Scientist: The target is a putative pre-16S rRNA nuclease from Verrucomicrobiae: MNALGIDHGDKRMGIAGGDALGMMAHPLEMILAKPFENFLKRLEEILAERQVEQIVVGMPRNMDGSFGPQAVKVQEFVALLEKSVTVPVRTWDERLTSVAAERALREAGINAKDAKAKVDASAAAVMLQGYLDSLSM

The starting nanobody, numbered sequentially along its chain, is: QVQLVESGGGLVQPGGSLRLSCVDSRSFFSAFIMNWYRQAPGKERELVAALIVALGTVYADSVKGRFTISRDNAKNTVYLQMRDLKPEDTAVYYCNLVSLAPGAPSPWGQGTQVTVSS

Backbone model:
């Protein structure tokens, strides 16, 4: 399964891809979020170049499962994206994956501040990795 | 039940090299962190190396420059290449996988003994 992860941001979108075996995510690039036409043009190039079969967008939820203002922006982005591309689009819970990744990094000996910084810097890849891990179950 | 199998340990002289292997008994696995730990007699288990998907590798200071962690996805195998081995590297070595999936197991294997002795 060739999946592409998107970490939505107001100014920049983080893009991550999986490897050909669908086992490991890696960061690809950051794309400016606006204007949407330019973002979409670059995204479609990536979808074709990598033969992407699905898009996974990180969904920020509060720990209680509720939607905050950023989640509303992501939902709107997803709705627009679904109208714009032919590849299936789904969401994946970004918050729980980030927490698990930070904990795992701390257990690997990385202090809490650095662990958070590493997860934030690679948020699309970390989110996509959580999705890929769920598929191997 | 998921089970990790470590191999490649043995008796080696100081300055020697060994390559440890870690294989998951399942046909495939996906994991966010692939770790090697070691435990010497009378000591706590300690992290030796970690391969963290998308974020790179982490090594204990005592092994930096001498040990290399890697993964062969096609063989579903994690390696620890150990060079310039020293008596203080003597320990049982364990691999461990950390998944980001809810409820995914984080199993310990049986370990493989590395003994560095003149």

Colleague: Every structure and change in binding here is a computed prediction, not a lab measurement.

Scientist: The first step is V53I/L100G. In CDR2, V53 rests against target M24, A25 and Q129. In CDR3, L100 touches target A100, A101, Q129 and G130, and its backbone hydrogen-bonds to D133. Before I order this pair, is it predicted to hurt binding?

Colleague: Yes, predicted binding suffers, so we keep the starting design. The variant has no reliable placement on the target. Losing leucine's nonpolar surface could be responsible, but so could the larger isoleucine.

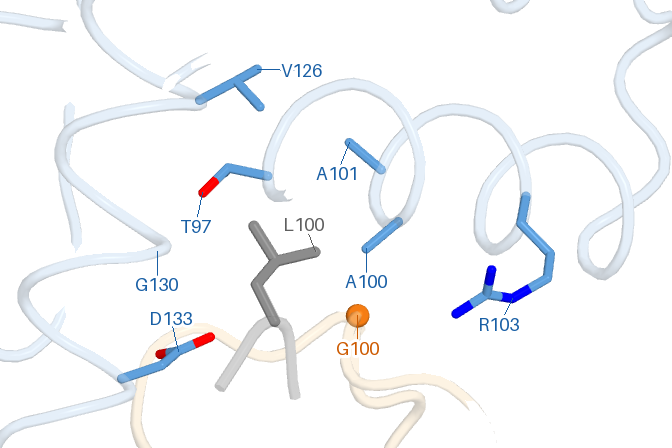
L100G overlaid on the earlier pose near target A100, A101 and D133, with the old side chain gray, the new one orange and target residues blue. Only one of the repeated predictions is pictured each time, with dashes for its possible hydrogen bonds; the discussion ignores those that don't recur across predictions.

Scientist: Take F28K/F32G in CDR1. F28 has no consistent target contact, while F32 lies against target A101, A104 and Q129. Does the pair improve predicted binding, or is it a liability?

Colleague: It improves predicted binding and becomes the running best. K28 only grazes target S136, while G32's backbone hydrogen-bonds to D133. Binder I52 gains target A104, and binder A54 gains A125 and a backbone hydrogen bond to S122, though binder L100 loses G130. Removing the ring may let the loops settle closer, but this step alone can't separate the mutations.

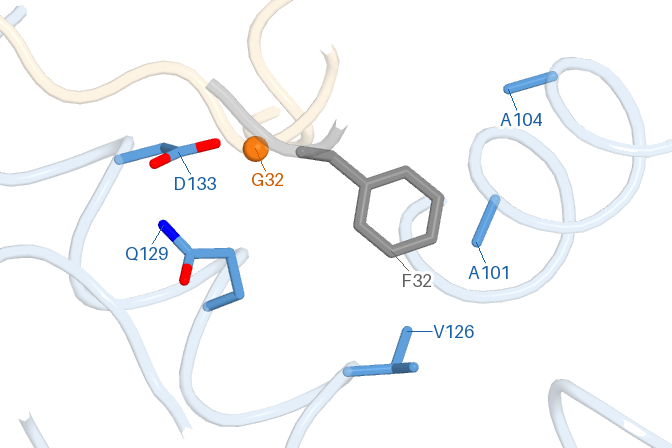
F32G with target A101, A104, Q129 and D133.

Scientist: Assume S99D were introduced in CDR3, where the serine just brushes target D133. Is binding predicted to drop?

Colleague: Yes, it's predicted to drop sharply, with no dependable pose, so S99 stays. A negative charge beside the target's aspartate would plausibly be repelled, and the extra size may matter too.

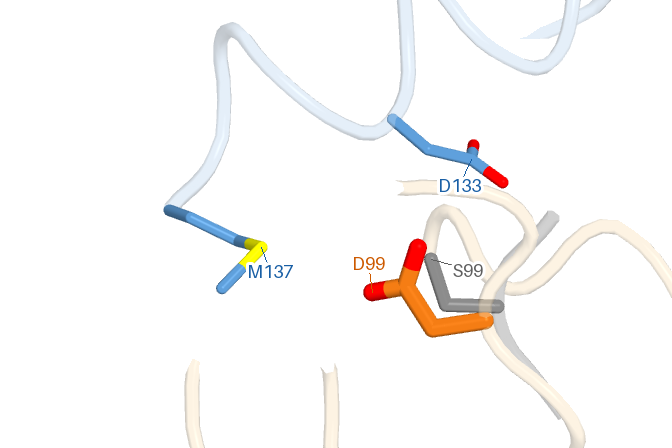
S99D with target D133 and M137.

Scientist: Binder A101, next along past L100, sits against target D133 and S134. Before A101E goes on the order sheet, does it hurt predicted binding?

Colleague: Yes, predicted binding suffers badly, and we keep alanine. No trustworthy pose emerges. Glutamate probably asks too much room of a close-fitting spot, and it brings another negative charge toward target D133.

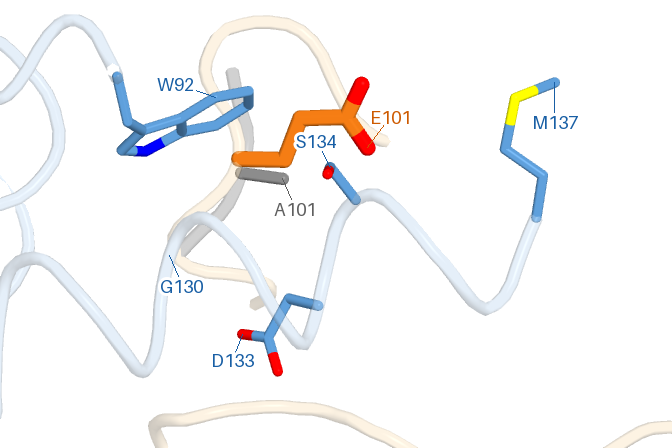
A101E with target W92, D133 and S134.

Scientist: G32F restores the phenylalanine while keeping K28. The glycine's backbone currently bonds to target D133. Is that a predicted improvement or a liability?

Colleague: It's a large predicted liability, so G32 stays. The ring returns to target A101, A104 and Q129, and binder L100 regains G130. But the bond from position 32 to D133 goes, and CDR2 loses contacts with target A104, A125 and V119. This points to glycine as the source of the earlier gain. The ring seems to prop the partners apart despite its own contacts.

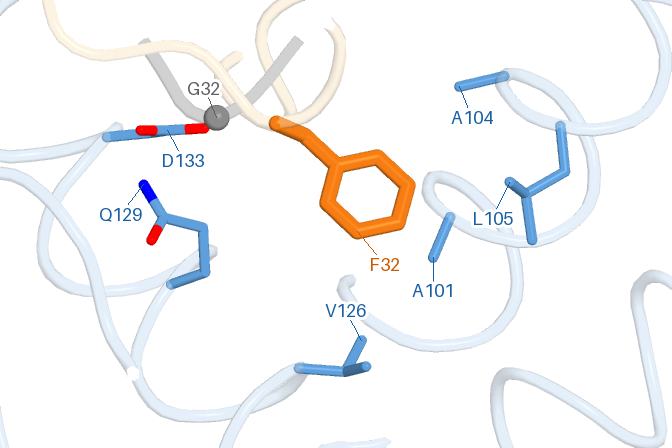
G32F with target A101, A104, Q129 and D133.

Scientist: Suppose we introduce L55W in CDR2, where leucine nestles against target L105, V119 and V126. Is binding predicted to drop?

Colleague: Yes, it's predicted to drop, and leucine stays. Tryptophan only skims target K118 and S122. Binder A54 trades target S122 and A125 for P27, and binder V53 loses M24, though binder A31 gains a backbone bond to D133. The rigid ring is probably too big for the hydrophobic patch that leucine fits.

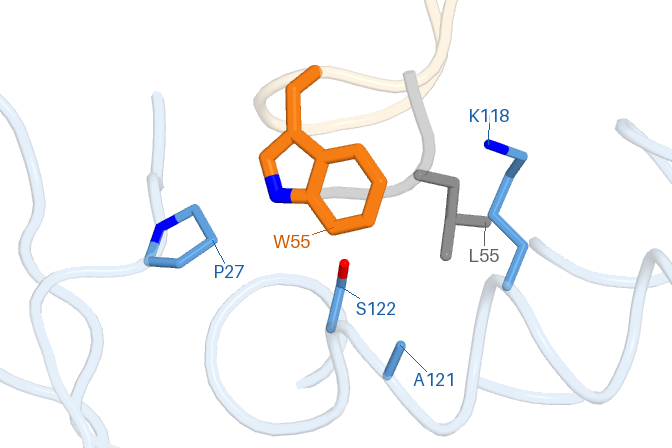
L55W with target P27, K118 and S122, the old binder overlaid on the new pose.

Scientist: I33 in CDR1 leans on target A104. Before I order I33V, does the prediction say it hurts binding?

Colleague: No, it's actually predicted to help, and it joins the running best. Valine keeps the contact with target A104, and binder A31 gains a backbone hydrogen bond to D133. One carbon less may let the loop sit more comfortably against the helix.

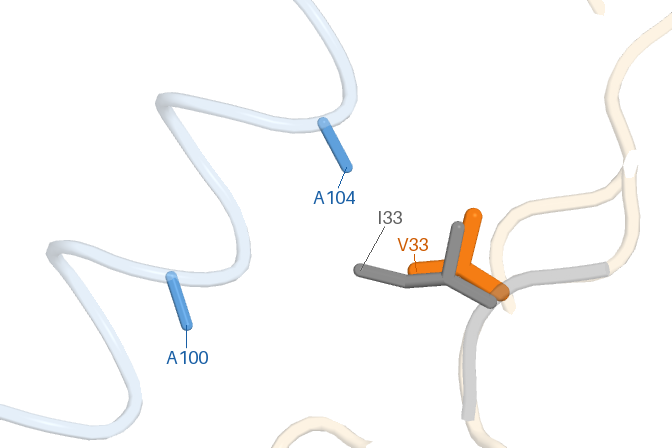
I33V with target A100 and A104.

Scientist: Back at binder A101, still against target D133 and S134, is A101P predicted to improve binding, or is it a liability?

Colleague: It's a severe predicted liability, so alanine remains. The nanobody shifts, leaving proline in faint contact with target L96. Binder V33 picks up target A100 and A101, and binder Y37 bonds to E107, but binder S30 loses its hydrogen bonds to M23, Q129 and D133. Proline's ring may distort the loop. Together with glutamate, it suggests little tolerance for anything bigger than alanine.

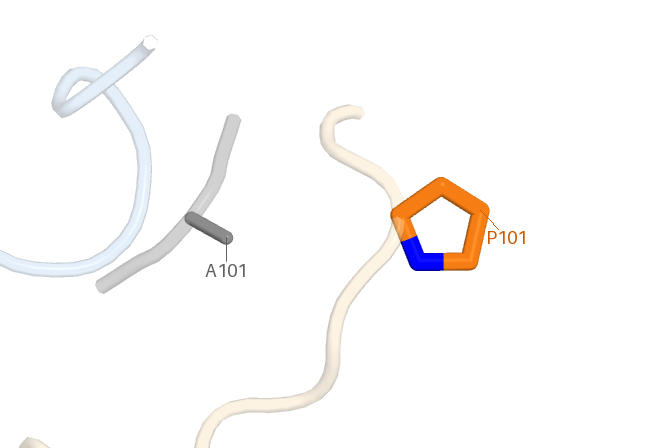
A101P, with the old binder overlaid on the new pose and no target residue close enough to draw.

Scientist: Assume V53L were introduced, with the valine now contacting target M24 and Q129. Is binding predicted to fall?

Colleague: Yes, it's predicted to fall, and we keep valine. Leucine touches the same residues, but framework R71 loses target M24. The longer side chain may crowd its neighbour, though the contacts explain little.

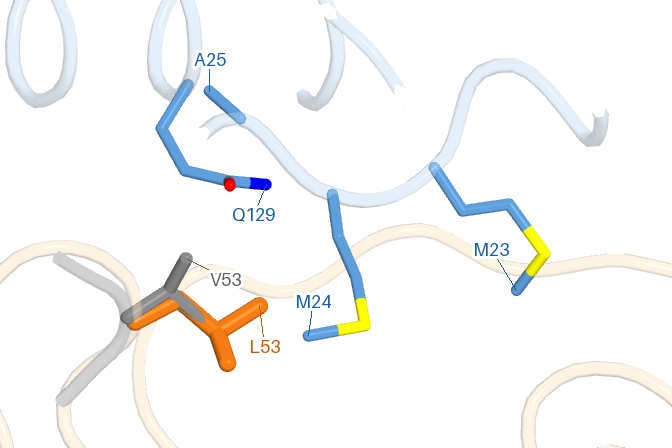
V53L with target M23, M24, A25 and Q129.

Scientist: The binder's own A104, in CDR3, touches target M137. Before A104G goes on order, is it expected to hurt binding?

Colleague: No, it's expected to help, so it enters the running best. Glycine hardly reaches target M137. Binder R26 gains a hydrogen bond to the backbone of target S136, while binder A54 loses A125. Added loop flexibility might be the benefit, but the contacts don't settle it.

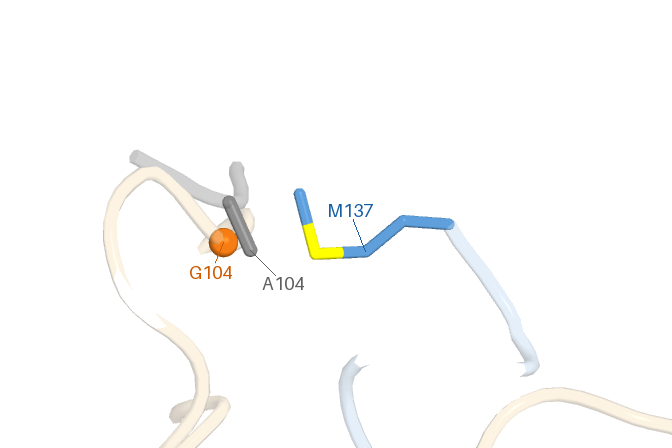
A104G with target M137.

Scientist: What about G32Y, replacing the glycine whose backbone bonds to target D133? Does it improve predicted binding, or is it a liability?

Colleague: It's a major predicted liability, and G32 stays. The variant finds no convincing pose. As with phenylalanine, the ring probably obstructs close approach, and a hydroxyl offers no rescue.

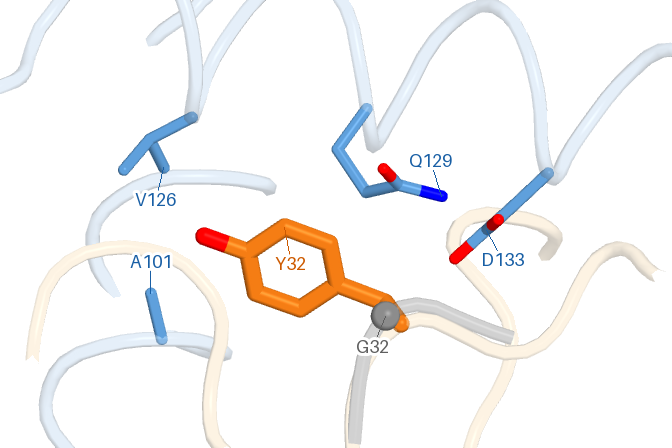
G32Y overlaid on the earlier pose, with target A101, V126, Q129 and D133.

Scientist: Say V98T were introduced in CDR3, where valine makes only glancing contact with target D133. Is binding predicted to drop?

Colleague: No, it's predicted to stay about level, and the running best keeps valine. Threonine makes the same glancing contact. The two have similar shapes, and this position seems too peripheral for the hydroxyl to matter.

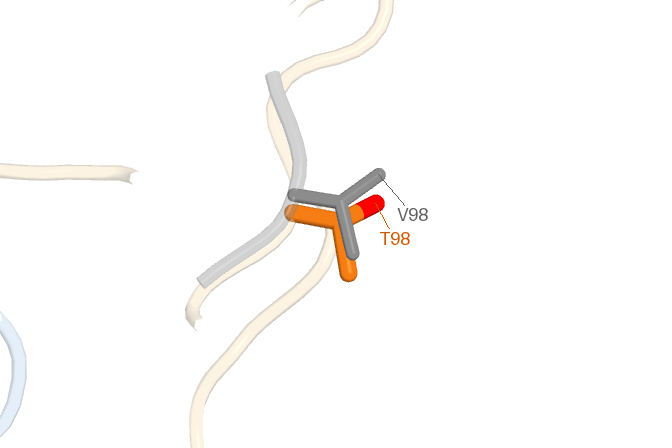
V98T, with no target residue close enough to draw.

Scientist: S30 in CDR1 hydrogen-bonds to target Q129, D133 and the backbone of M23, and its own backbone bonds to S136. Before I put S30W on the order sheet, does it hurt predicted binding?

Colleague: No, it actually helps in the prediction and becomes the running best. Tryptophan gives up the bonds to target Q129 and D133, keeps those to M23 and S136, and adds one to L132's backbone. It also lies against target M23, M24, L132, L135 and S136. Framework N76 gains target M23, while binder R26 and A31 lose their hydrogen bonds. Covering that largely hydrophobic patch probably outweighs the polar losses.

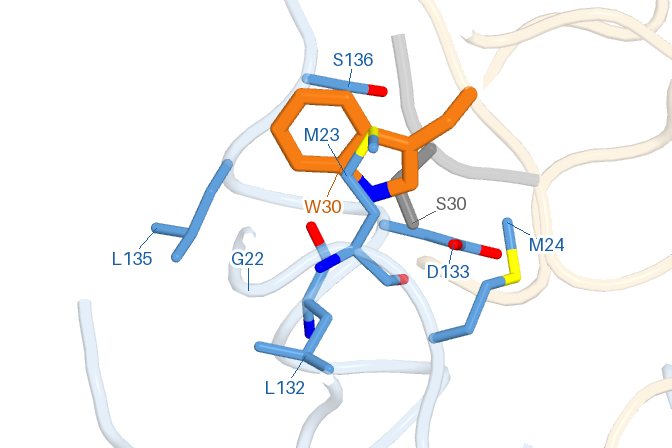
S30W with target M23, M24, L132, L135 and S136.

Scientist: Binder L100 touches target A100, A101 and Q129, with backbone bonds to T97 and D133. Is L100H a predicted improvement or a liability?

Colleague: It's a large predicted liability, so leucine stays. The binder moves, and histidine ends up against target W92. Binder V33 and Y37 make the same new contacts as with A101P, while binder W30 loses target M23 and M24. A flat, polar ring probably can't replace leucine against those small nonpolar residues.

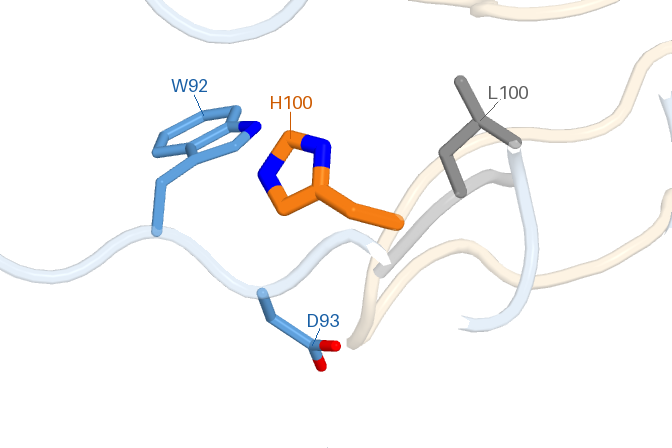
L100H with target W92 and D93, the old binder overlaid on the new pose.

Scientist: Assume S99T were introduced, the serine still just brushing target D133. Is binding predicted to drop?

Colleague: Yes, it's predicted to drop, so serine stays. Threonine brushes target D133 too. Binder F29 gains target S136, but binder N76 loses M23 and binder P102 loses L96. Since even an uncharged replacement costs something, size or loop shape may matter here as well as charge.

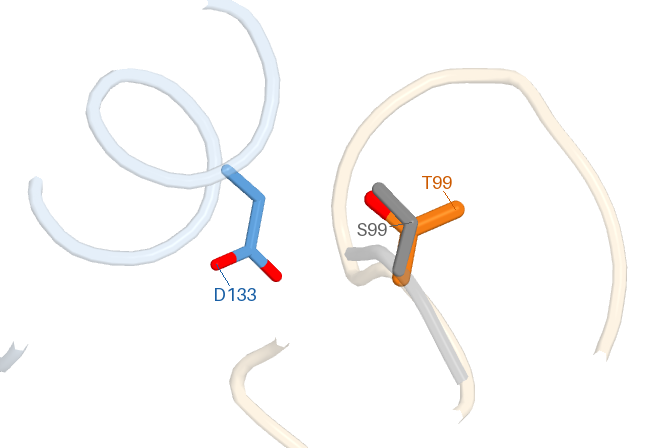
S99T with target D133.

Scientist: G32N would put a modest polar side chain where the backbone bonds to target D133. Before I order it, is it predicted to hurt binding?

Colleague: Yes, predicted binding suffers heavily, and glycine stays. The pose changes, with asparagine against target T97. Binder V33 gains target A100 and A101, and binder W30 gains S134 but loses M23 and M24. So the trouble extends beyond aromatic rings. This spot may leave no room for a side chain, or need a backbone shape that favors glycine.

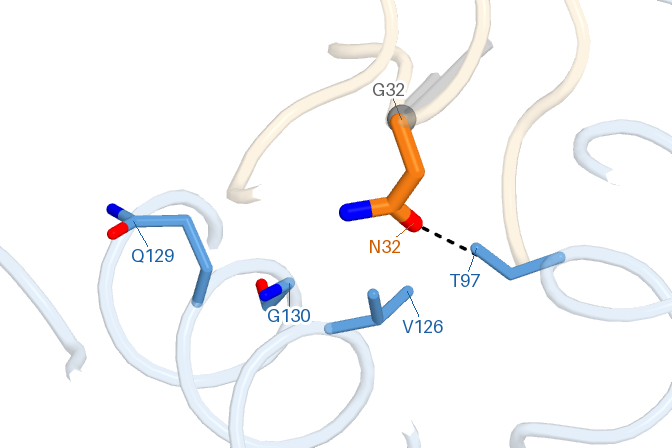
G32N with target T97, V126, Q129 and G130, the old binder overlaid on the new pose.

Scientist: I52 in CDR2 rests on target A104 and L105. Does I52L improve predicted binding, or is it a liability?

Colleague: Neither; it's about neutral in the prediction, and we keep isoleucine. Leucine touches the same residues, suggesting that this surface accepts either branching pattern.

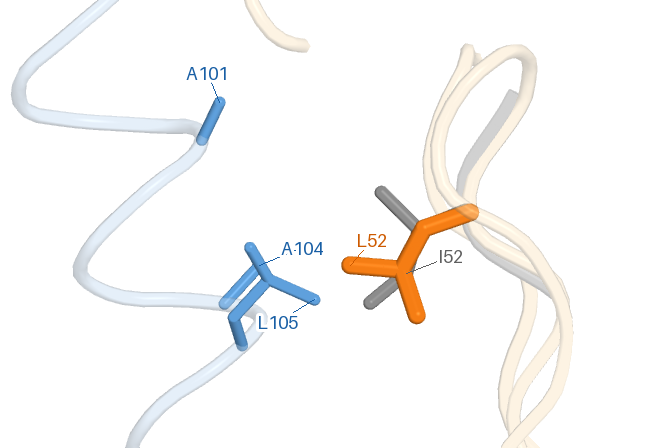
I52L with target A101, A104 and L105.

Scientist: Which design comes out best overall?

Colleague: The one carrying F28K/S30W/F32G/I33V/A104G. It has a confidently modelled interface and is predicted to bind far better than the start: QVQLVESGGGLVQPGGSLRLSCVDSRSKFWAGVMNWYRQAPGKERELVAALIVALGTVYADSVKGRFTISRDNAKNTVYLQMRDLKPEDTAVYYCNLVSLAPGGPSPWGQGTQVTVSS

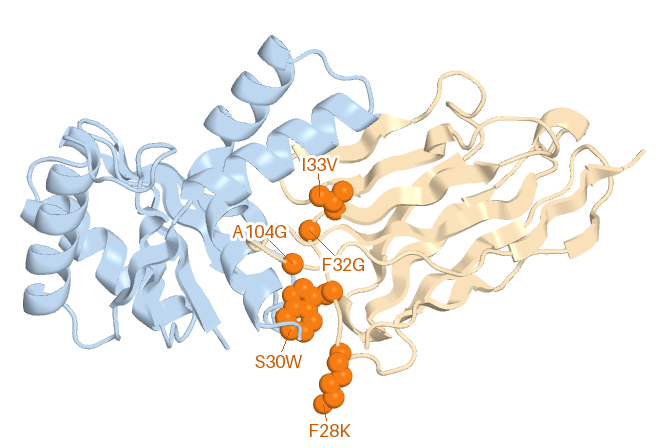
The final complex, with the target pale blue, the binder pale orange and side chains that differ from the start as orange spheres.

Scientist: What does this target want from a binder?

Colleague: The predictions favor nonpolar side chains sized to their patches, with backbone hydrogen bonds to target D133, T97 and S122. In CDR1, they favor tryptophan at 30 against target M23, M24, L132 and L135, glycine at 32, and a compact valine at 33. In CDR2, they favor isoleucine or leucine at 52, valine at 53, and leucine at 55 against target L105, V119 and V126. In CDR3, they favor leucine at 100 between a small serine and alanine, with glycine at 104.

They disfavor acidic residues near target D133, larger replacements at binder positions 32, 53, 55, 99 and 101, and histidine at 100. Of the positions tried, only 30 is predicted to reward added bulk.